The target is an ATPase AAA-type core domain-containing protein from Geminigeraceae: MGWLTHVYEVEATMKGSREEVADAIREIIKSTKHYALMDNADSLFKRPGDKHDIKHAYLNSVVDPNALLVVGTCTSPLMKFVDDIAFTVISSGDGVTVKGLSVSRIGEGDMFKNKKNIETVLKLLSQKNEMYKASSKKVIRS

The starting design is a 75-residue minibinder: GLLERLESLMEKLEDLQMKKDDDDFVEVRFFMVPDPDAGDGESGYKMVAAYDREPDEEIKELIDEILEVVKEIQQ

In silico complex, binder last:
Amino acid sequence: MGWLTHVYEVEATMKGSREEVADAIREIIKSTKHYALMDNADSLFKRPGDKHDIKHAYLNSVVDPNALLVVGTCTSPLMKFVDDIAFTVISSGDGVTVKGLSVSRIGEGDMFKNKKNIETVLKLLSQKNEMYKASSKKVIRS
Amino acid sequence: GLLERLESLMEKLEDLQMKKDDDDFVEVRFFMVPDPDAGDGESGYKMVAAYDREPDEEIKELIDEILEVVKEIQQ
């Protein structure tokens, strides 16, 4: 049921190198209002587990030792709601596969906020360089 | 049916949310909470909404309608 969700996960393919795309995503999260980078993914994984734990969702979906990982948050304008976000980038053919994951810390229904969190980054990525426009995109969870 | 109506309302809300700039976005979260006023034969839970900022009239009316449909489904 699409309205009782607290997670959004997408997989997209695009041109570029693993390092270039991960750096672009990192720069977008660092420079975009309401987003913030986490300096160390370990802080995300050291947080006590809760009902909407991104660590649990991440381990079920995006575990690849060869992926570059970008982790951050998207926080509501009044700091009332926090979503955790993660992107992984792995070389795939002559381009990359990017997985994006966004998870609400609280609430049973996010009214498409986790979708907006990820799609905003993907939109900005394609605007930064046309080669980063997704050649395919598949919603894994919503 | 009620489920079809709920799905339609959710799609309309998605459309409104995707059009907004970050500064105009009204972030809404739904919760299922215990309903102390539930009678025999009723669900012991009700859905409530929490907002990051006060919703405009269009968003508020849509959310109220969604909550009413959910209440009808629970009956």

The site is mostly loops. The target offers hydrophobic side chains (W3, F81, M111, F112), exposed backbone at E108 and G109, an acidic D83 and several lysines (K33, K113, K115, K116). All structures and binding outcomes here are computed predictions, not measurements.

Each mutant carries one or two swaps in the binder and is compared with the template, the best design so far. Swaps carry forward only when a mutant becomes the template.

Is the F31S/M47L mutant worth pursuing for binding? Binder F31 rests against target I106 and G107, and M47, on the binder's second strand, against target W3 and L4.

Result: No, it is predicted to bind far worse, with no reliable placement. Losing the aromatic ring may matter, but the swaps aren't tested separately.

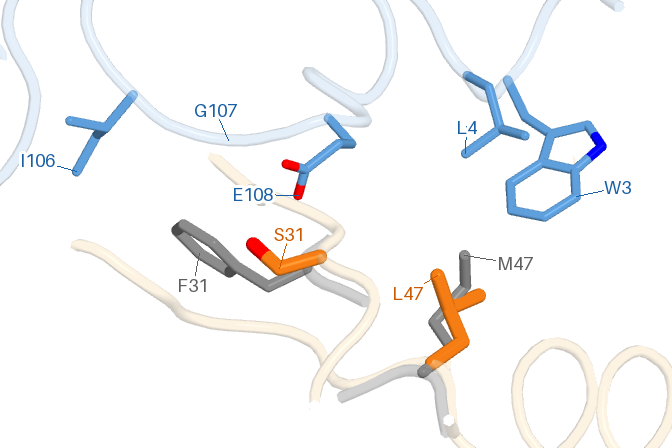
F31S and M47L on the template's pose near target W3, L4 and I106, with old side chains gray, new ones orange and target residues blue. The close-ups each come from a single predicted structure, whose polar contacts are dashed; a bond that most other predictions lack is treated as absent in the text.

Should I prioritize D22L when choosing which binders to make? D22, in a binder loop, forms a salt bridge with target K116.

Result: No, predicted binding falls. Leucine finds no lasting contact, and the binder shifts, rearranging its first helix's contacts. The charge pair probably helps position the loop.

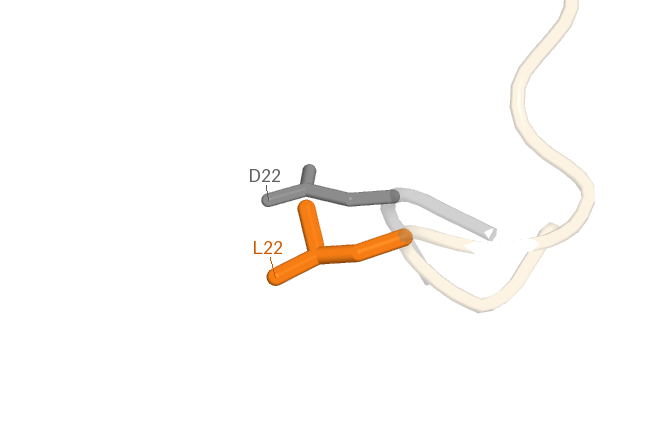
D22L, with the old binder overlaid on the new pose.

So if I introduce F25W and R29N, does binding go down? Binder loop residue F25 lies against target K113 and K116. R29, on the binder's first strand, bridges to target D83, hydrogen-bonds to S104 and touches F81 and D110.

Result: Yes, it drops sharply in the prediction, and no clear pose emerges. Asparagine lacks arginine's reach and charge, though the bulkier tryptophan could also contribute.

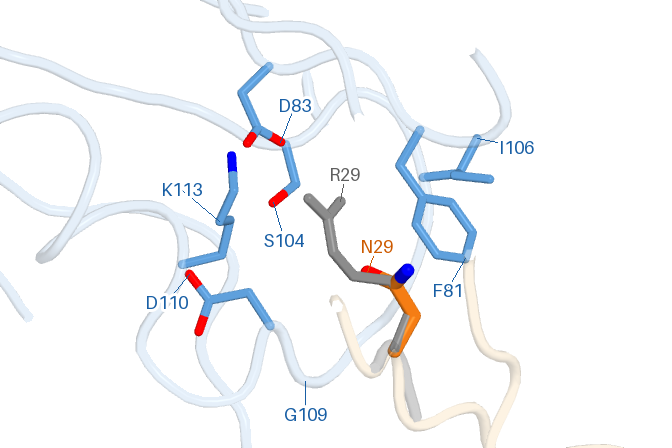
R29N on the template's pose, near target F81, D83 and S104.

Any binding benefit from K20E with F25Y? In the binder loop, K20 only grazes target K116, while F25 leans on target K113 and K116.

Result: None. The pair is a large predicted liability and can't be placed reliably. The charge reversal, the added hydroxyl or both could be responsible.

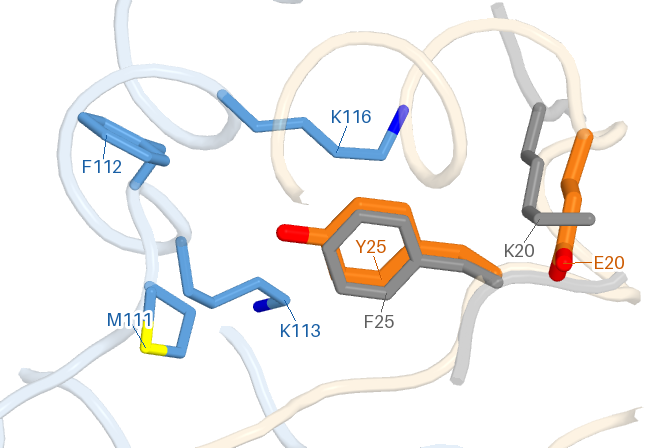
F25Y and K20E on the template's pose, near target F112, K113 and K116.

Is K20D worth pursuing by itself? It replaces the same lysine, with its faint touch on target K116.

Result: No, modelled binding is far worse, with no dependable pose. So small a contact doesn't explain this. Another acid beside the binder's run of aspartates, D21 to D24, may distort the loop, which would also fit K20E.

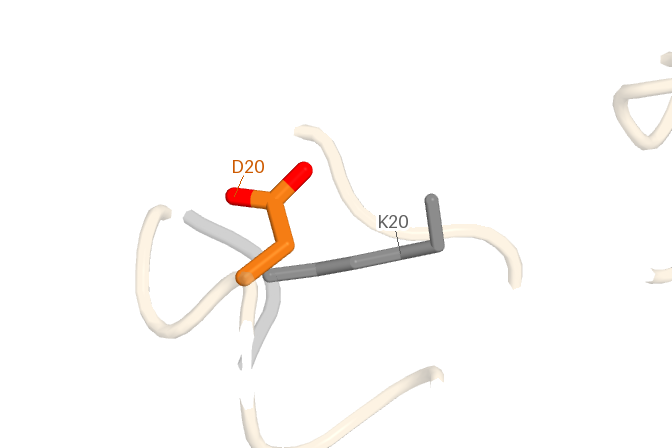
K20D, overlaid on the template's pose.

Should I prioritize E14L with M32L? E14, in the binder's first helix, touches target F112 and pairs with K115. Binder strand residue M32 makes a backbone hydrogen bond to target E108.

Result: Yes, predicted binding rises, and this becomes the template. L14 lies against target F112 and K115, L32 against target E108, and binder L13 now reaches target F112. Closer nonpolar packing may help, though neither swap can claim the credit alone.

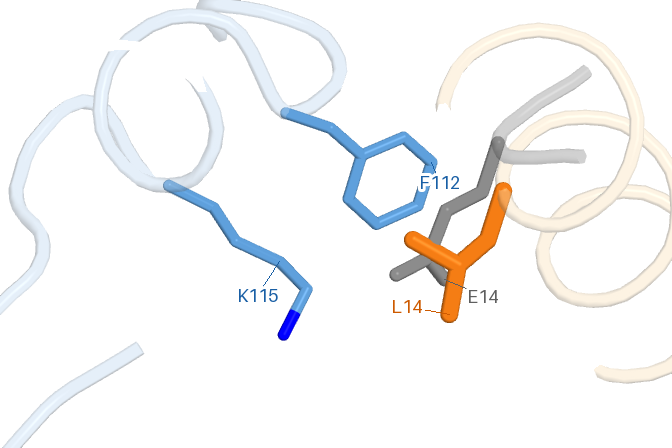
E14L beside target F112 and K115.

If I introduce D22E and L32N, does binding go down? Binder D22 holds its salt bridge with target K116, and L32 rests on target E108.

Result: Yes, it is predicted to drop. E22 loses the bridge and merely brushes target H34, Y35 and T120, while N32 hardly reaches target E108. Keeping the charge at 22 is apparently not enough to keep the pairing.

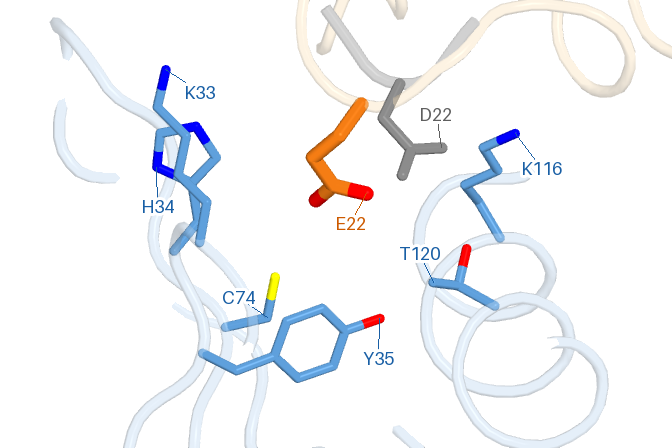
D22E among target H34, Y35, K116 and T120.

Any binding benefit from L14H with R29Y? Binder L14 contacts target F112 and K115, and R29 links to target D83 and S104.

Result: None. Computed binding is far worse and the pose uncertain. Tyrosine cannot replace the salt bridge, a plausible cause, although histidine may add to the damage.

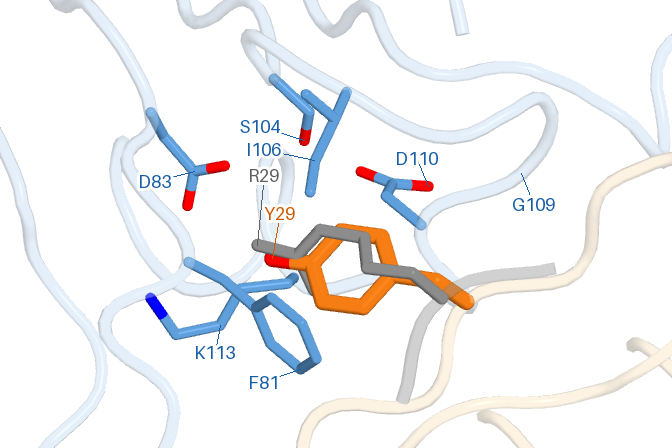
R29Y on the template's pose, near target F81, D83 and S104.

Is the R29H/F30Y mutant worth pursuing? Next to R29 and its bridge to target D83, binder F30 touches target W3, L4 and M111 and pairs backbone to backbone with E108 and G109.

Result: No, it is expected to bind far worse, with no convincing placement. Histidine is shorter than arginine and mostly neutral, and tyrosine's hydroxyl may suit a greasy patch poorly.

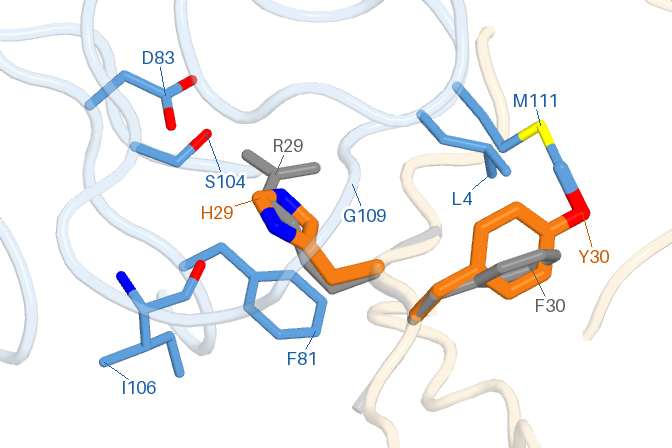
F30Y and R29H near target L4, D83, S104 and M111.

Should I prioritize V70I? V70, in the binder's second helix, sits against target W3.

Result: Yes, modelled binding rises, and I70 joins the template. Oddly, it only skims target W3, while binder L3 gains contact with that ring and M10 loses it. Binder M47 also reaches target E108. The benefit may come from how the helices settle, since the direct contact doesn't explain it.

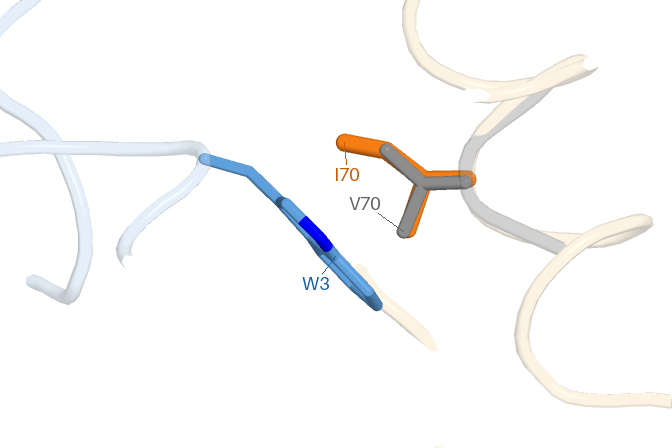
V70I beside target W3.

So if I introduce I70Y, does binding go down? The isoleucine has just that light contact with target W3.

Result: Yes, predicted binding drops steeply. Tyrosine touches target M1 and W3, but the contacts just gained by binder L3 and M47 disappear. The ring may be too bulky for the arrangement isoleucine allows.

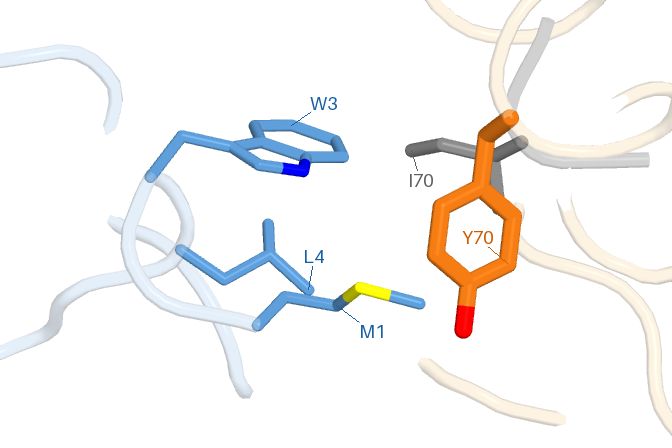
I70Y near target M1, W3 and L4.

Any binding benefit from V28N with L32H? On the binder's first strand, V28 meets target M111 and L32 meets target E108.

Result: None, and the predicted cost is large. N28 still touches target M111, and H32 even adds hydrogen bonds to target E108. Burying a polar amide against methionine may cost more than those bonds return.

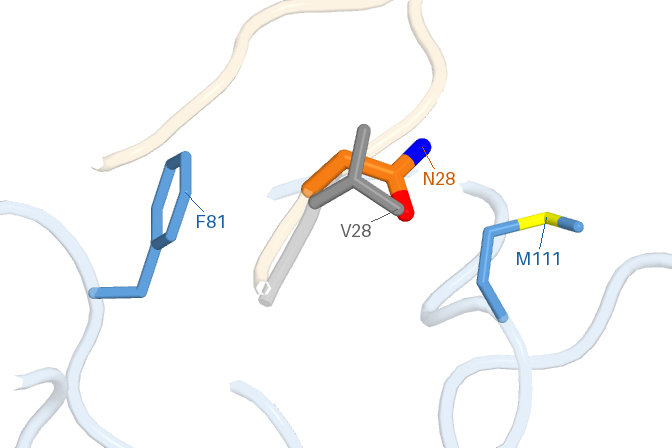
V28N beside target F81 and M111.

Is the D23I/F25Y mutant worth pursuing? Binder loop residue D23 forms a salt bridge with target K33, and F25 lies along target K113 and K116.

Result: No, it is computed to bind far worse. I23 just grazes target H34, and Y25 keeps only target K116. Binder D24 takes over the bridge, but binder M10 and L13 lose target F112, suggesting that the disturbance spreads beyond the loop.

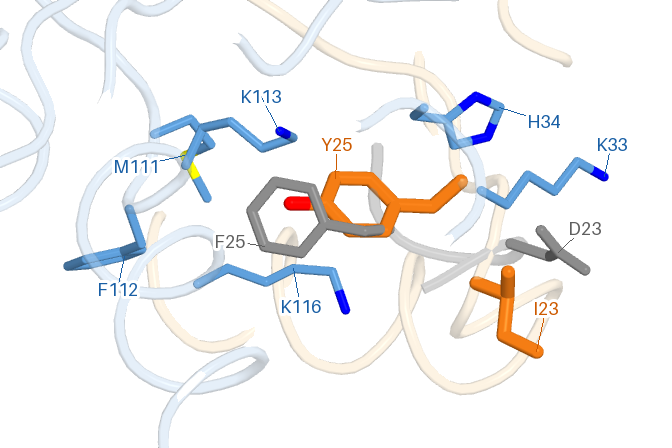
F25Y and D23I near target K33, H34, K113 and K116.

Should I prioritize M47K with D52Y? Binder M47 touches target L4 and E108. D52, in a binder loop, hydrogen-bonds to target S76 and the backbone of L78 and M79.

Result: No, predicted binding falls a long way, and no trustworthy pose remains. Tyrosine probably can't copy aspartate's compact hydrogen bonding, and lysine brings charge to a partly hydrophobic spot.

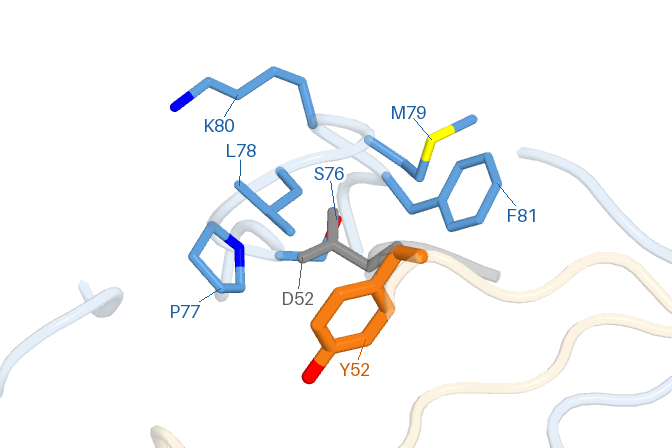
D52Y beside the target loop from S76 to F81.

If I introduce L6V and R29F, does binding go down? L6, in the binder's first helix, leans on target W3, while R29 touches target F81 and D110 and bridges to D83.

Result: Yes, modelled binding plunges, leaving the pose unresolved. The lost salt bridge is again a suspect, though valine's shorter reach could matter too.

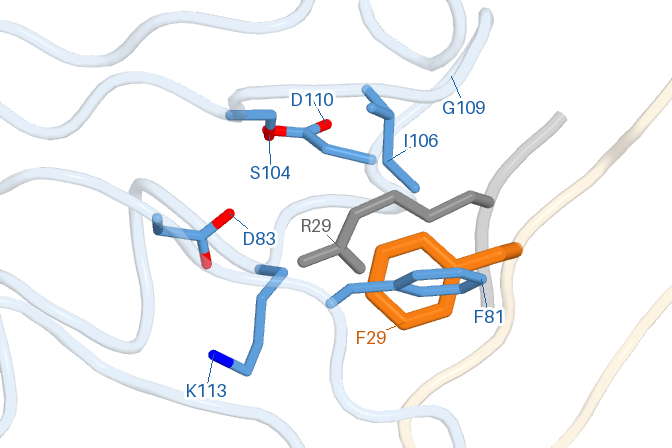
R29F near target F81, D83 and D110.

Any binding benefit from M18F with R29D? M18, in the binder's first helix, lies against target K115, K116 and E119, and R29 pairs with target D83.

Result: None. It's a severe predicted liability, and the binder docks differently. F18 meets target T120 and K123, while D29 hydrogen-bonds to target S76 and the backbone of L78 and M79. Repulsion from target D83 may disfavor the original pose.

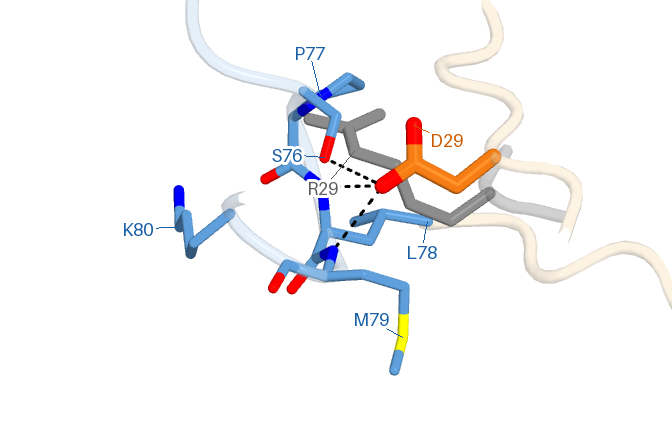
R29D near target S76, L78 and M79, with the old binder overlaid on the new pose.

Is A50F worth pursuing? A50, on the binder's second strand, scarcely reaches target F81.

Result: Not for binding, which is predicted to be about unchanged, so the template stays. The new ring settles against target F81 as binder D52 loses that contact, perhaps an even trade.

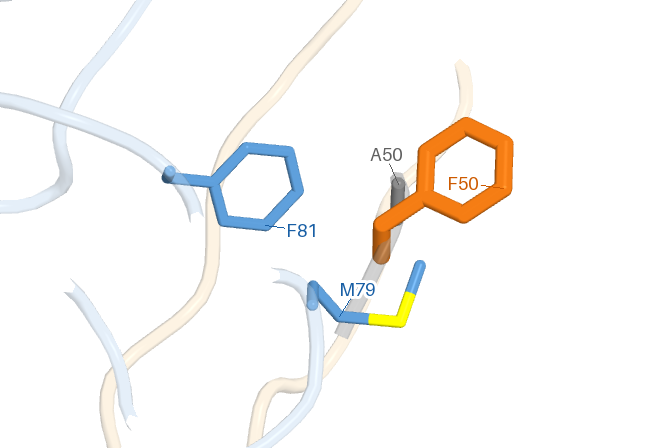
A50F beside target M79 and F81.

Should I prioritize L6D with D21E? Binder L6 rests on target W3, and binder loop residue D21 brushes target K116.

Result: No, expected binding falls heavily. D6 hardly touches target W3, binder L3 loses it as well, and E21 has no stable partner. Replacing a hydrophobic helix contact with a charge is the likelier cause.

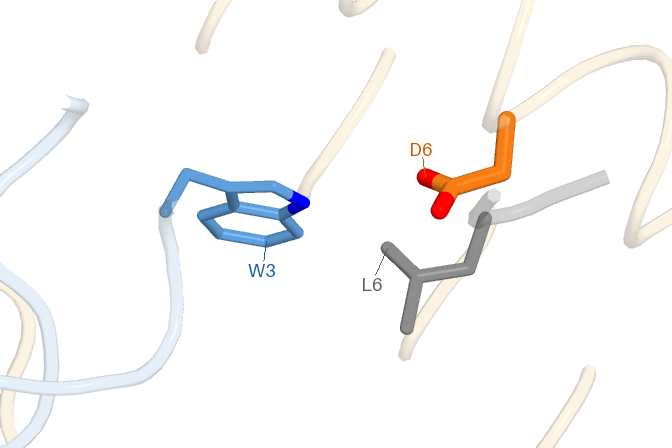
L6D beside target W3.

So if I introduce E7A and L14E, does binding go down? In the binder's first helix, E7 has no consistent target contact, while L14 touches target F112 and K115.

Result: No, predicted binding goes up, and both swaps enter the template. E14 keeps target F112 and restores the salt bridge with K115, while A7 stays clear of the target. Alanine may steady the helix, but the effects can't be separated. Position 14 has now changed in both directions in improved mutants, each time with a second swap.

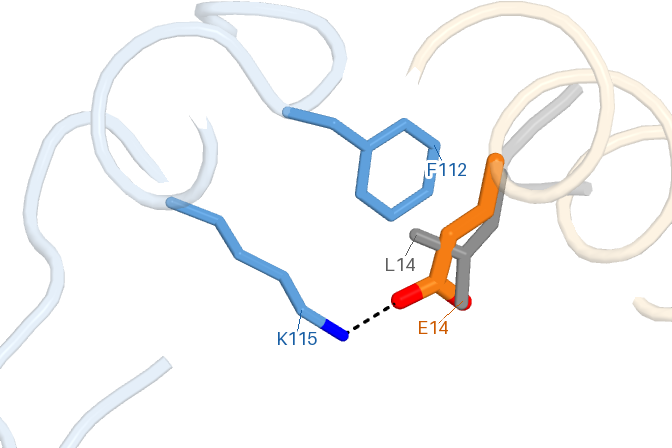
L14E beside target F112 and K115.

That mutant is the best design overall: GLLERLASLMEKLEDLQMKKDDDDFVEVRFFLVPDPDAGDGESGYKMVAAYDREPDEEIKELIDEILEVIKEIQQ

It differs from the start by E7A, M32L and V70I, and is predicted to bind far better, with a confidently modelled interface.

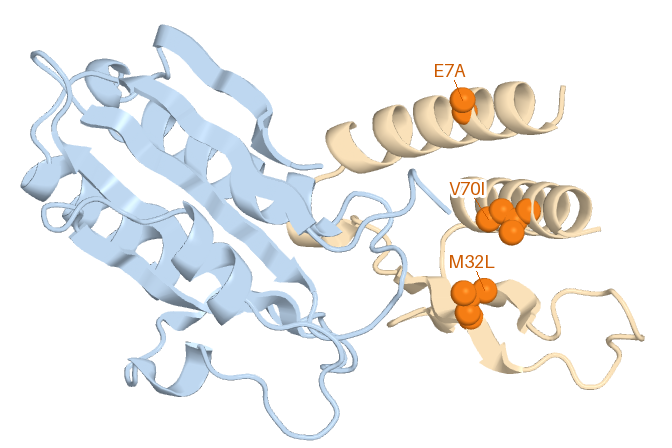
The final complex, with the target pale blue, the binder pale orange and the side chains changed by E7A, M32L and V70I as orange spheres.

What does this target want from a binder? The predictions favor a central strand with hydrophobic V28, F30 and F31, its backbone paired with target E108 and G109. They favor a long, positive arginine at 29 to reach target D83 and S104. Every mutant replacing it fares far worse, though each carries a second swap.

Around that strand, they favor nonpolar binder residues L6, M10 and L13 over the target's W3, M111 and F112 patch, and M47 against target L4. Leucine suits binder position 32, isoleucine suits 70, and either glutamate or leucine can serve at 14. In the binder's loops, the preference is to keep K20 and F25, aspartates at 22 and 23 near the target's lysines, and D52 for hydrogen bonds to the target loop around S76.

The predictions argue against an acid at binder position 20, tyrosine at 70 and, less certainly, polar replacements for hydrophobic contacts. Nor do they reward extra contacts for their own sake: a new ring or hydrogen bond can come with losses elsewhere in the interface.